# Nanobody design against a Bacillaceae DUF2187 domain-containing protein

Target sequence: MAKKNAKVGDLISFQRKDLLIEGEVVIVRDNSVIVKVSDEDKAKLDYETPRTVVKHSNYVIQPMVTA

Starting nanobody (numbered sequentially, as is the target): QVQLVESGGGPVEAGGSLRLSCAASGRVDDNYRFAWFRQAPGKEREFLSVLDWYSGLSSIADSVKGRFTMSRDPAKITVYLQMNGLKPEDTAVYYCAAIRRLTLGGYDNPGKYDDWGQGTQVTVSS

In silico complex, binder last:
């Protein structure tokens, strides 16, 4: 059964530079998503902006957090 | 709230291995993160690793990368810390911690974690 791709607004988890990273999907592309990560994770990854690209095969869509 | 119980500590010779367990009980859902910290006498708690319960993905701190790995058993609601190549400098009380994800990031900050175990002592002899 094919996995579903994330949608704008979804929270995802992925591994980058051996770190567990979480992000919110801001753009969906054909083969990837662009996600916004925390300022802490941006700094740990040594990125200039808090956005990065993640292939659809490389993330897990996190379930929605409920109260 | 979850209750955490660590086990598997004890004395070990330098170069040896131990596997620590952290059994979780209570209300554990897919939004939890579990972490290992340690604290040597007179030092601050040191982050070692974090694991996302839903995905099973983990991070390992640079200071122990290559020697320590974190894993989980969903059936037992348990996380593990496999420690290889142990050194006298690894002597510490090892703590399991948990947080239910409400904000992103900060997983290496012990102040972010709501639930803590009582700790298990690891003593590495030379």
């Amino acid at each position: 059964m094919a996995k579903k791709n994330a949608k704008v607004g979804d929270l995802i988890s992925f591994q980058r530079k051996d770190l567990l990273i979480e992000g919110e999907v801001v753009i969906v592309r054909d083969n990837s998503v662009i996600v916004k990560v925390s300022d802490e994770d941006k700094a740990k990854l040594d990125y200039e902006t808090p956005r990065t690209v993640v292939k659809h095969s490389n993330y897990v869509i996190q379930p929605m957090v409920t109260a | 709230q979850v209750q955490l119980v660590e086990s598997g500590g004890g004395p070990v010779e330098a170069g040896g291995s131990l596997r620590l367990s952290c059994a979780a009980s209570g209300r554990v859902d897919d939004n939890y993160r579990f972490a290992w910290f340690r604290q040597a006498p007179g030092k601050e708690r040191e982050f070692l690793s974090v694991l996302d319960w839903y995905s099973g993905l983990s991070s390992i701190a640079d200071s122990v990368k290559g020697r320590f790995t974190m894993s989980r058993d969903p059936a037992k609601i348990t996380v593990y810390l496999q420690m290889n190549g142990l050194k006298p400098e690894d002597t510490a009380v090892y703590y399991c911690a948990a947080i239910r994800r409400l904000t992103l990031g900060g997983y290496d900050n012990p102040g972010k974690y709501d639930d803590w175990g009582q700790g298990t002592q690891v003593t590495v002899s030379s």

All structures and binding effects here were predicted by computation, and none was measured experimentally.

## D52N

In the binder's CDR2, Asp52 lay against target Leu20 and hydrogen-bonded to Gln62, with its negative charge close to target Glu22. With asparagine here, predicted binding was improved, and this candidate became the best design so far.

Asn52 kept the Leu20 and Gln62 contacts and added a hydrogen bond to Glu22, while binder Ser55 gained one to target Ser13. The similarly shaped but neutral amide probably turned a repulsion into an attraction.

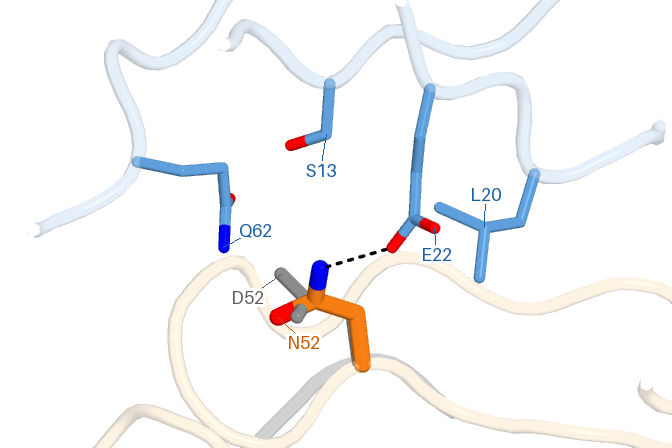
D52N, with the old side chain in gray, the new one in orange, and target Ser13, Leu20, Glu22 and Gln62 in blue. Here and below, any dashes link polar atoms that lie close in one sampled model; only those that persist from model to model count as bonds in the text.

## L57H

Binder Leu57, in CDR2, rested on target strand residues Ser13, Phe14, Gln15 and Leu20. The histidine candidate came out far behind in the prediction and could not be placed reliably on the target. A flat, polar ring may be a poor substitute for leucine on this partly hydrophobic patch.

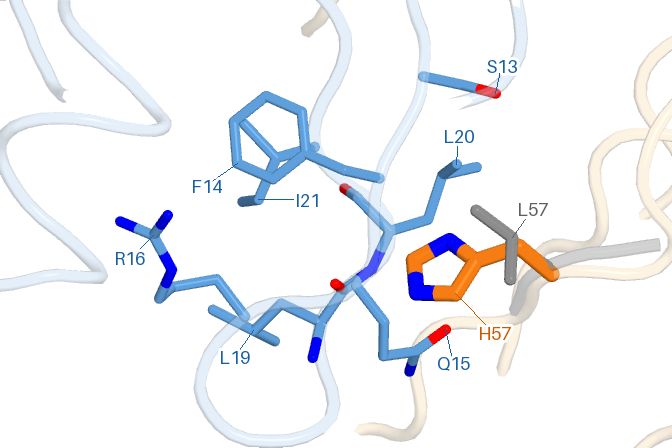
L57H overlaid on the earlier design's pose, near target Ser13, Phe14, Gln15 and Leu20.

## N52Y/S58A

Binder Asn52 linked target Glu22 and Gln62, and Ser58, also in CDR2, hydrogen-bonded through its backbone to target Gln15. Computed binding went down sharply with this pair, leaving no dependable model of the complex. Tyrosine may be too bulky for the asparagine's site, although the effects of the two replacements could not be separated.

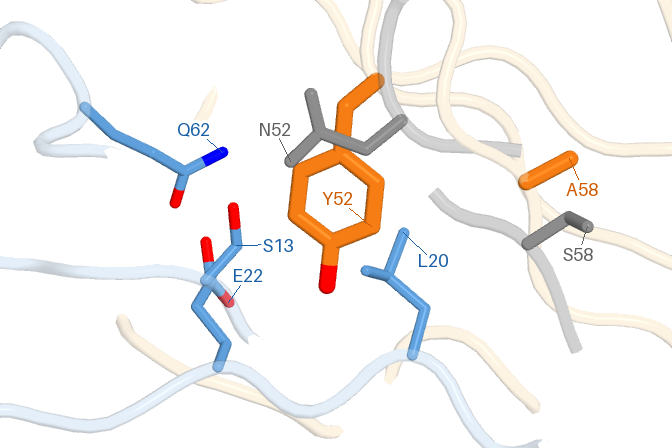
N52Y/S58A with target Ser13, Leu20, Glu22 and Gln62.

## R33F/S58R

Arg33 in the binder's CDR1 formed a salt bridge with target Glu22, while Ser58 made its backbone bond to Gln15. This candidate was predicted to bind more weakly.

Phe33 touched Leu20 and Glu22, and Arg58 kept the backbone bond. Binder Arg101 took up a salt bridge with Glu22, but the Asn52–Glu22 and Ser55–Ser13 hydrogen bonds disappeared. Disturbed polar contacts around Glu22 may explain the decline, though Arg58 could also have contributed.

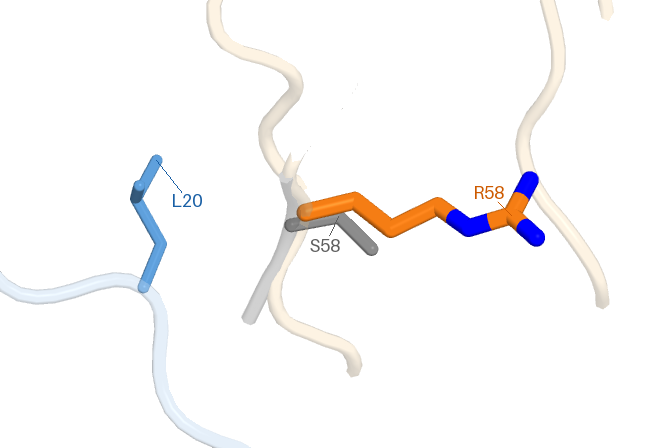
S58R beside target Leu20.

## Y54L/S59M

In CDR2, binder Tyr54 covered target loop residues Val60, Gln62 and Pro63, and Ser59 touched Leu19 and hydrogen-bonded to the Leu20 backbone. Predicted binding was greatly reduced, and the binder's position became uncertain. Leucine lacks tyrosine's broad ring and methionine lacks serine's hydroxyl, so either loss could have mattered.

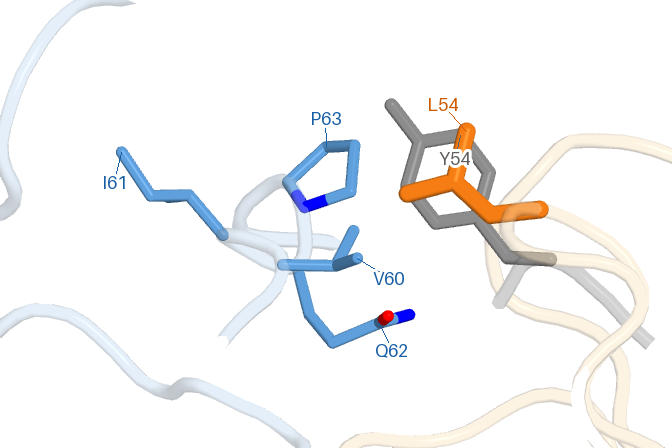
Y54L with target Val60, Ile61, Gln62 and Pro63.

## N52V

Valine replaced binder Asn52, which sat against target Leu20 and bonded to Glu22 and Gln62. The candidate was predicted to bind much more weakly, with no trustworthy bound arrangement. Valine's branched, nonpolar side chain cannot form hydrogen bonds, which probably left both polar partners unsatisfied.

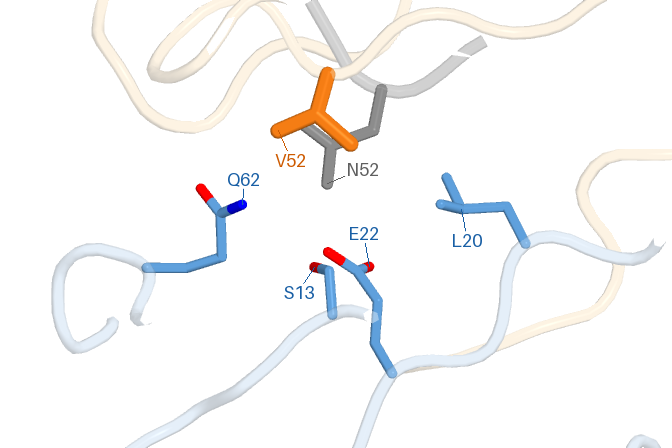
N52V among target Ser13, Leu20, Glu22 and Gln62.

## D30T

Binder Asp30, in CDR1, leaned on target Pro63. Threonine came out ahead in the prediction, so D30T joined D52N in the best design so far.

Thr30 touched the same proline, and elsewhere binder Lys65 lost contact with target Asp18. These contacts do not explain the gain, although an uncharged side chain with a methyl group may suit the nonpolar proline ring better.

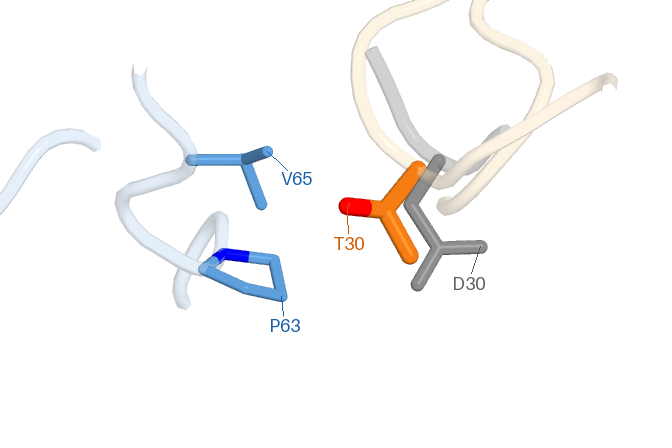
D30T near target Pro63 and Val65.

## D29Q

The neighboring CDR1 residue, Asp29, only grazed target Val65. Glutamine left predicted binding essentially unchanged and was not kept.

Gln29 made fuller contact with Val65, and binder Leu102 reached target Leu11. However, binder Leu57 lost contact with Leu20, and Gly106 lost its backbone bond to Glu40. The gains and losses may have canceled.

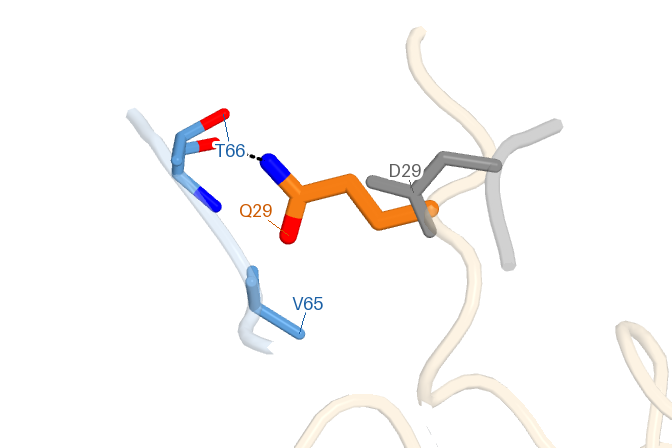
D29Q beside target Val65 and Thr66.

## S58R/L104F

Binder Ser58 held target Gln15 through its backbone, and Leu104 in CDR3 lay against target Leu11 and Glu22. With both replaced, computed binding went down.

Arg58 kept the Gln15 bond and added a main-chain bond with Leu20, and binder Lys65 formed a salt bridge with target Asp18. Phe104 touched Glu22 and Gly23 but no longer Leu11. Losing that hydrophobic contact may have outweighed the additions, but Arg58, now present in two candidates with reduced predicted binding, was also a possible cause.

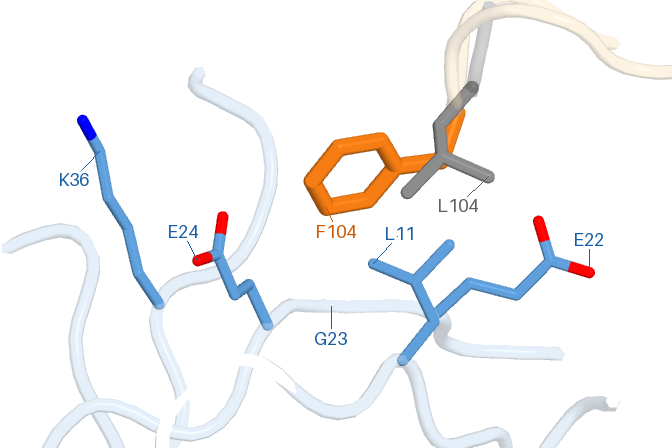
L104F with target Leu11, Glu22, Gly23, Glu24 and Lys36.

## S59H

Binder Ser59 sat against target Leu19 and hydrogen-bonded to the backbone of Leu20. Histidine reduced predicted binding severely, and no reliable complex emerged. Together with the earlier Y54L/S59M result, this suggested that a small polar side chain is needed so close to the target's main chain.

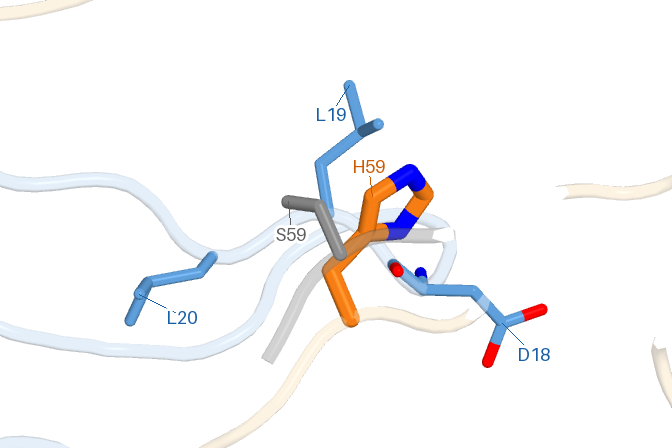
S59H next to target Asp18, Leu19 and Leu20.

## S58T/G106N

Both original binder residues made backbone hydrogen bonds, Ser58 to target Gln15 and CDR3 Gly106 to Glu40 in a target helix. Predicted binding was about unchanged, and the best design so far stayed as it was.

Both bonds survived, and Thr58 added a main-chain bond with Leu20. Contacts made through the backbone probably tolerated these modest side-chain changes.

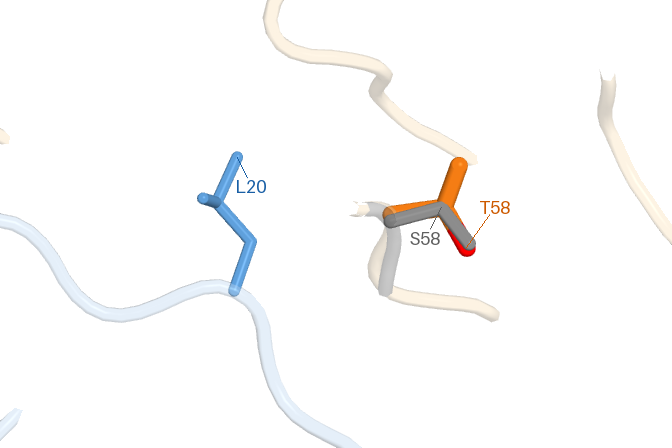
S58T beside target Leu20.

## R33E/S58D

Acidic residues replaced binder Arg33, the salt-bridge partner of target Glu22, and Ser58, whose backbone bonded to Gln15. This candidate came out behind in the prediction.

Asp58 retained the backbone bond, but Glu33 put a negative charge beside Glu22. Binder Tyr107 left Glu22 and bonded to the Leu20 backbone, and Thr30 lost contact with Pro63. Repulsion from Glu22 is a likely explanation, though neither replacement was tested alone.

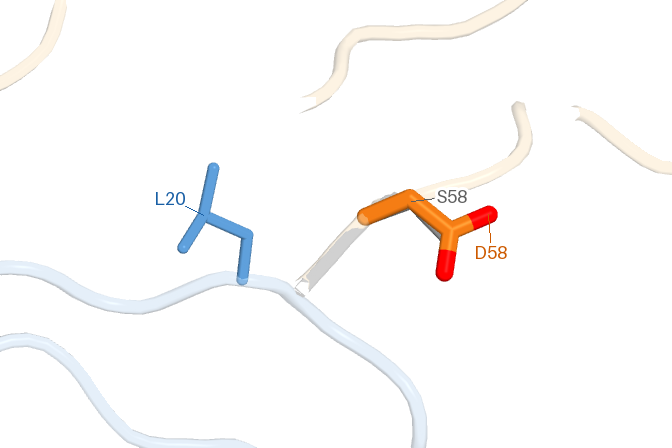
S58D beside target Leu20.

## N52S

Serine replaced the binder's Asn52, the hydrogen-bond partner of target Glu22 and Gln62. Computed binding went down steeply, and the model could not settle on a convincing placement. Serine is polar, but probably too short to span this site. Only asparagine and the original aspartate, which share a length and shape, gave a credible complex.

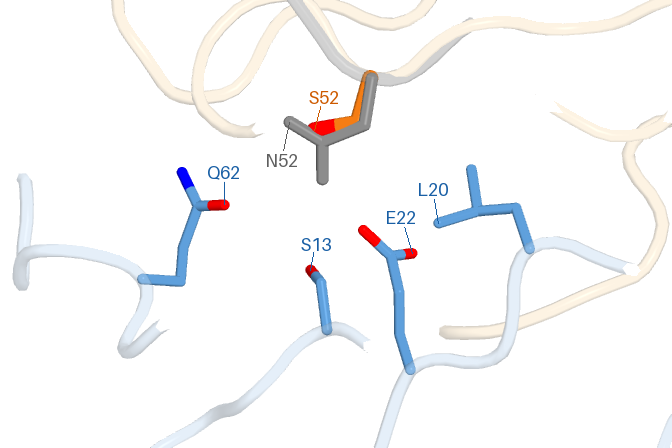
N52S among target Ser13, Leu20, Glu22 and Gln62.

## Y107H/D108Y

In CDR3, binder Tyr107 touched and hydrogen-bonded to target Glu22. Asp108, paired with target Lys44 in the starting design, now lay near the like charge of Glu40. The candidate was predicted to bind more tightly, and both replacements were carried into the best design so far.

His107 kept the Glu22 interactions and also reached Leu20. Tyr108 lay along Glu40 and Lys44 on the target helix and hydrogen-bonded to Asp41. Binder Thr30, Ser58 and Arg100 also gained hydrogen bonds involving backbone atoms. Exchanging a repulsive charge for a broad ring with a hydroxyl plausibly helped, but the credit belongs to the pair.

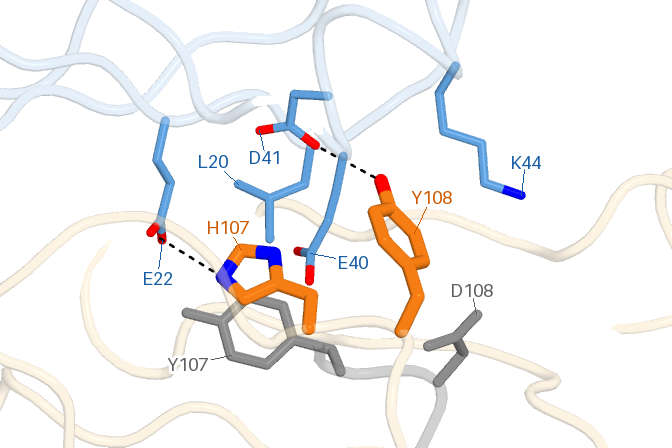
Y107H/D108Y with target Leu20, Glu22, Glu40, Asp41 and Lys44.

## L57H/S58T

Binder Leu57 contacted target Ser13, Phe14, Gln15 and Leu20, while the Ser58 backbone bonded to Gln15 and Leu20. Predicted binding was strongly reduced.

Thr58 preserved both bonds, but His57 lost Ser13. In CDR1, Asp29 and Thr30 lost their contacts with target Val65 and Pro63, and Asn31 lost its bond to the Val65 backbone. Histidine was the likelier cause, given its earlier result and the apparent tolerance of Thr58.

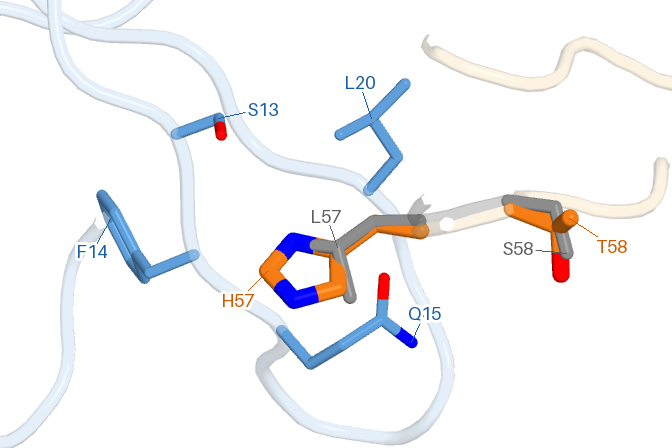
L57H/S58T with target Ser13, Phe14, Gln15 and Leu20.

## L57H with Ser58 retained

Here only binder Leu57 was replaced in the best design so far, where it touched target Ser13, Phe14, Gln15 and Leu20. The candidate came out far behind in the prediction.

His57 contacted only Gln15. Binder Leu102 and Leu104 picked up contacts, but Asp29 lost target Val65, and Thr30 lost Gln62 and Pro63. Histidine alone was therefore enough to cause a large drop, probably by fitting the strand patch poorly and unsettling CDR1.

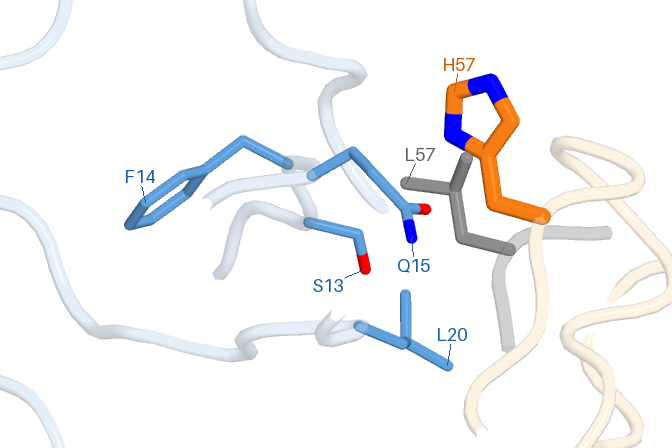
L57H with target Ser13, Phe14, Gln15 and Leu20.

## The best design overall

The best design carried D30T/D52N/Y107H/D108Y. It was predicted to bind much more tightly than the starting nanobody, and its interface was modeled with confidence.

Final sequence: QVQLVESGGGPVEAGGSLRLSCAASGRVDTNYRFAWFRQAPGKEREFLSVLNWYSGLSSIADSVKGRFTMSRDPAKITVYLQMNGLKPEDTAVYYCAAIRRLTLGGHYNPGKYDDWGQGTQVTVSS

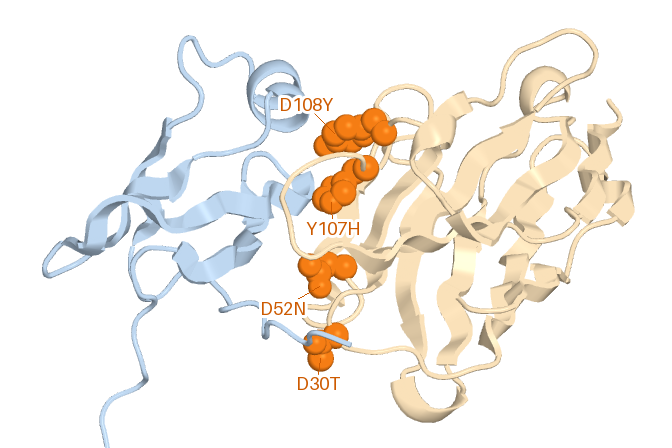
The final complex, with the target in pale blue, the binder in pale orange and the side chains that differ from the start as orange spheres.

## What the target wants from a binder

The predictions favored positive or hydrogen-bonding partners around target Glu22: binder Arg33, Asn52 and His107. Position 52 called for an amide that also reaches Gln62. Aspartate was less favorable there, and valine and serine far less so.

Along the target strands, the models favored aliphatic Leu57 against Ser13, Phe14, Gln15 and Leu20, and small, polar Ser59 beside the Leu20 backbone. Histidine is best avoided at both positions. Position 58 bonded through its main chain and appeared to accept serine or threonine, whereas charged residues there occurred only in pairs with reduced predicted binding.

Against the target loop from Val60 to Val65, the predictions preferred threonine to aspartate at binder position 30. Aromatic Tyr54 on that loop and Leu104 against target Leu11 look worth keeping, though each was replaced only in a pair. At the helix bearing Glu40, Asp41 and Lys44, the favored design used Tyr108, introduced together with His107. Overall, the predictions favored keeping the close fit of CDR2 and avoiding acidic side chains near target Glu22 and Glu40.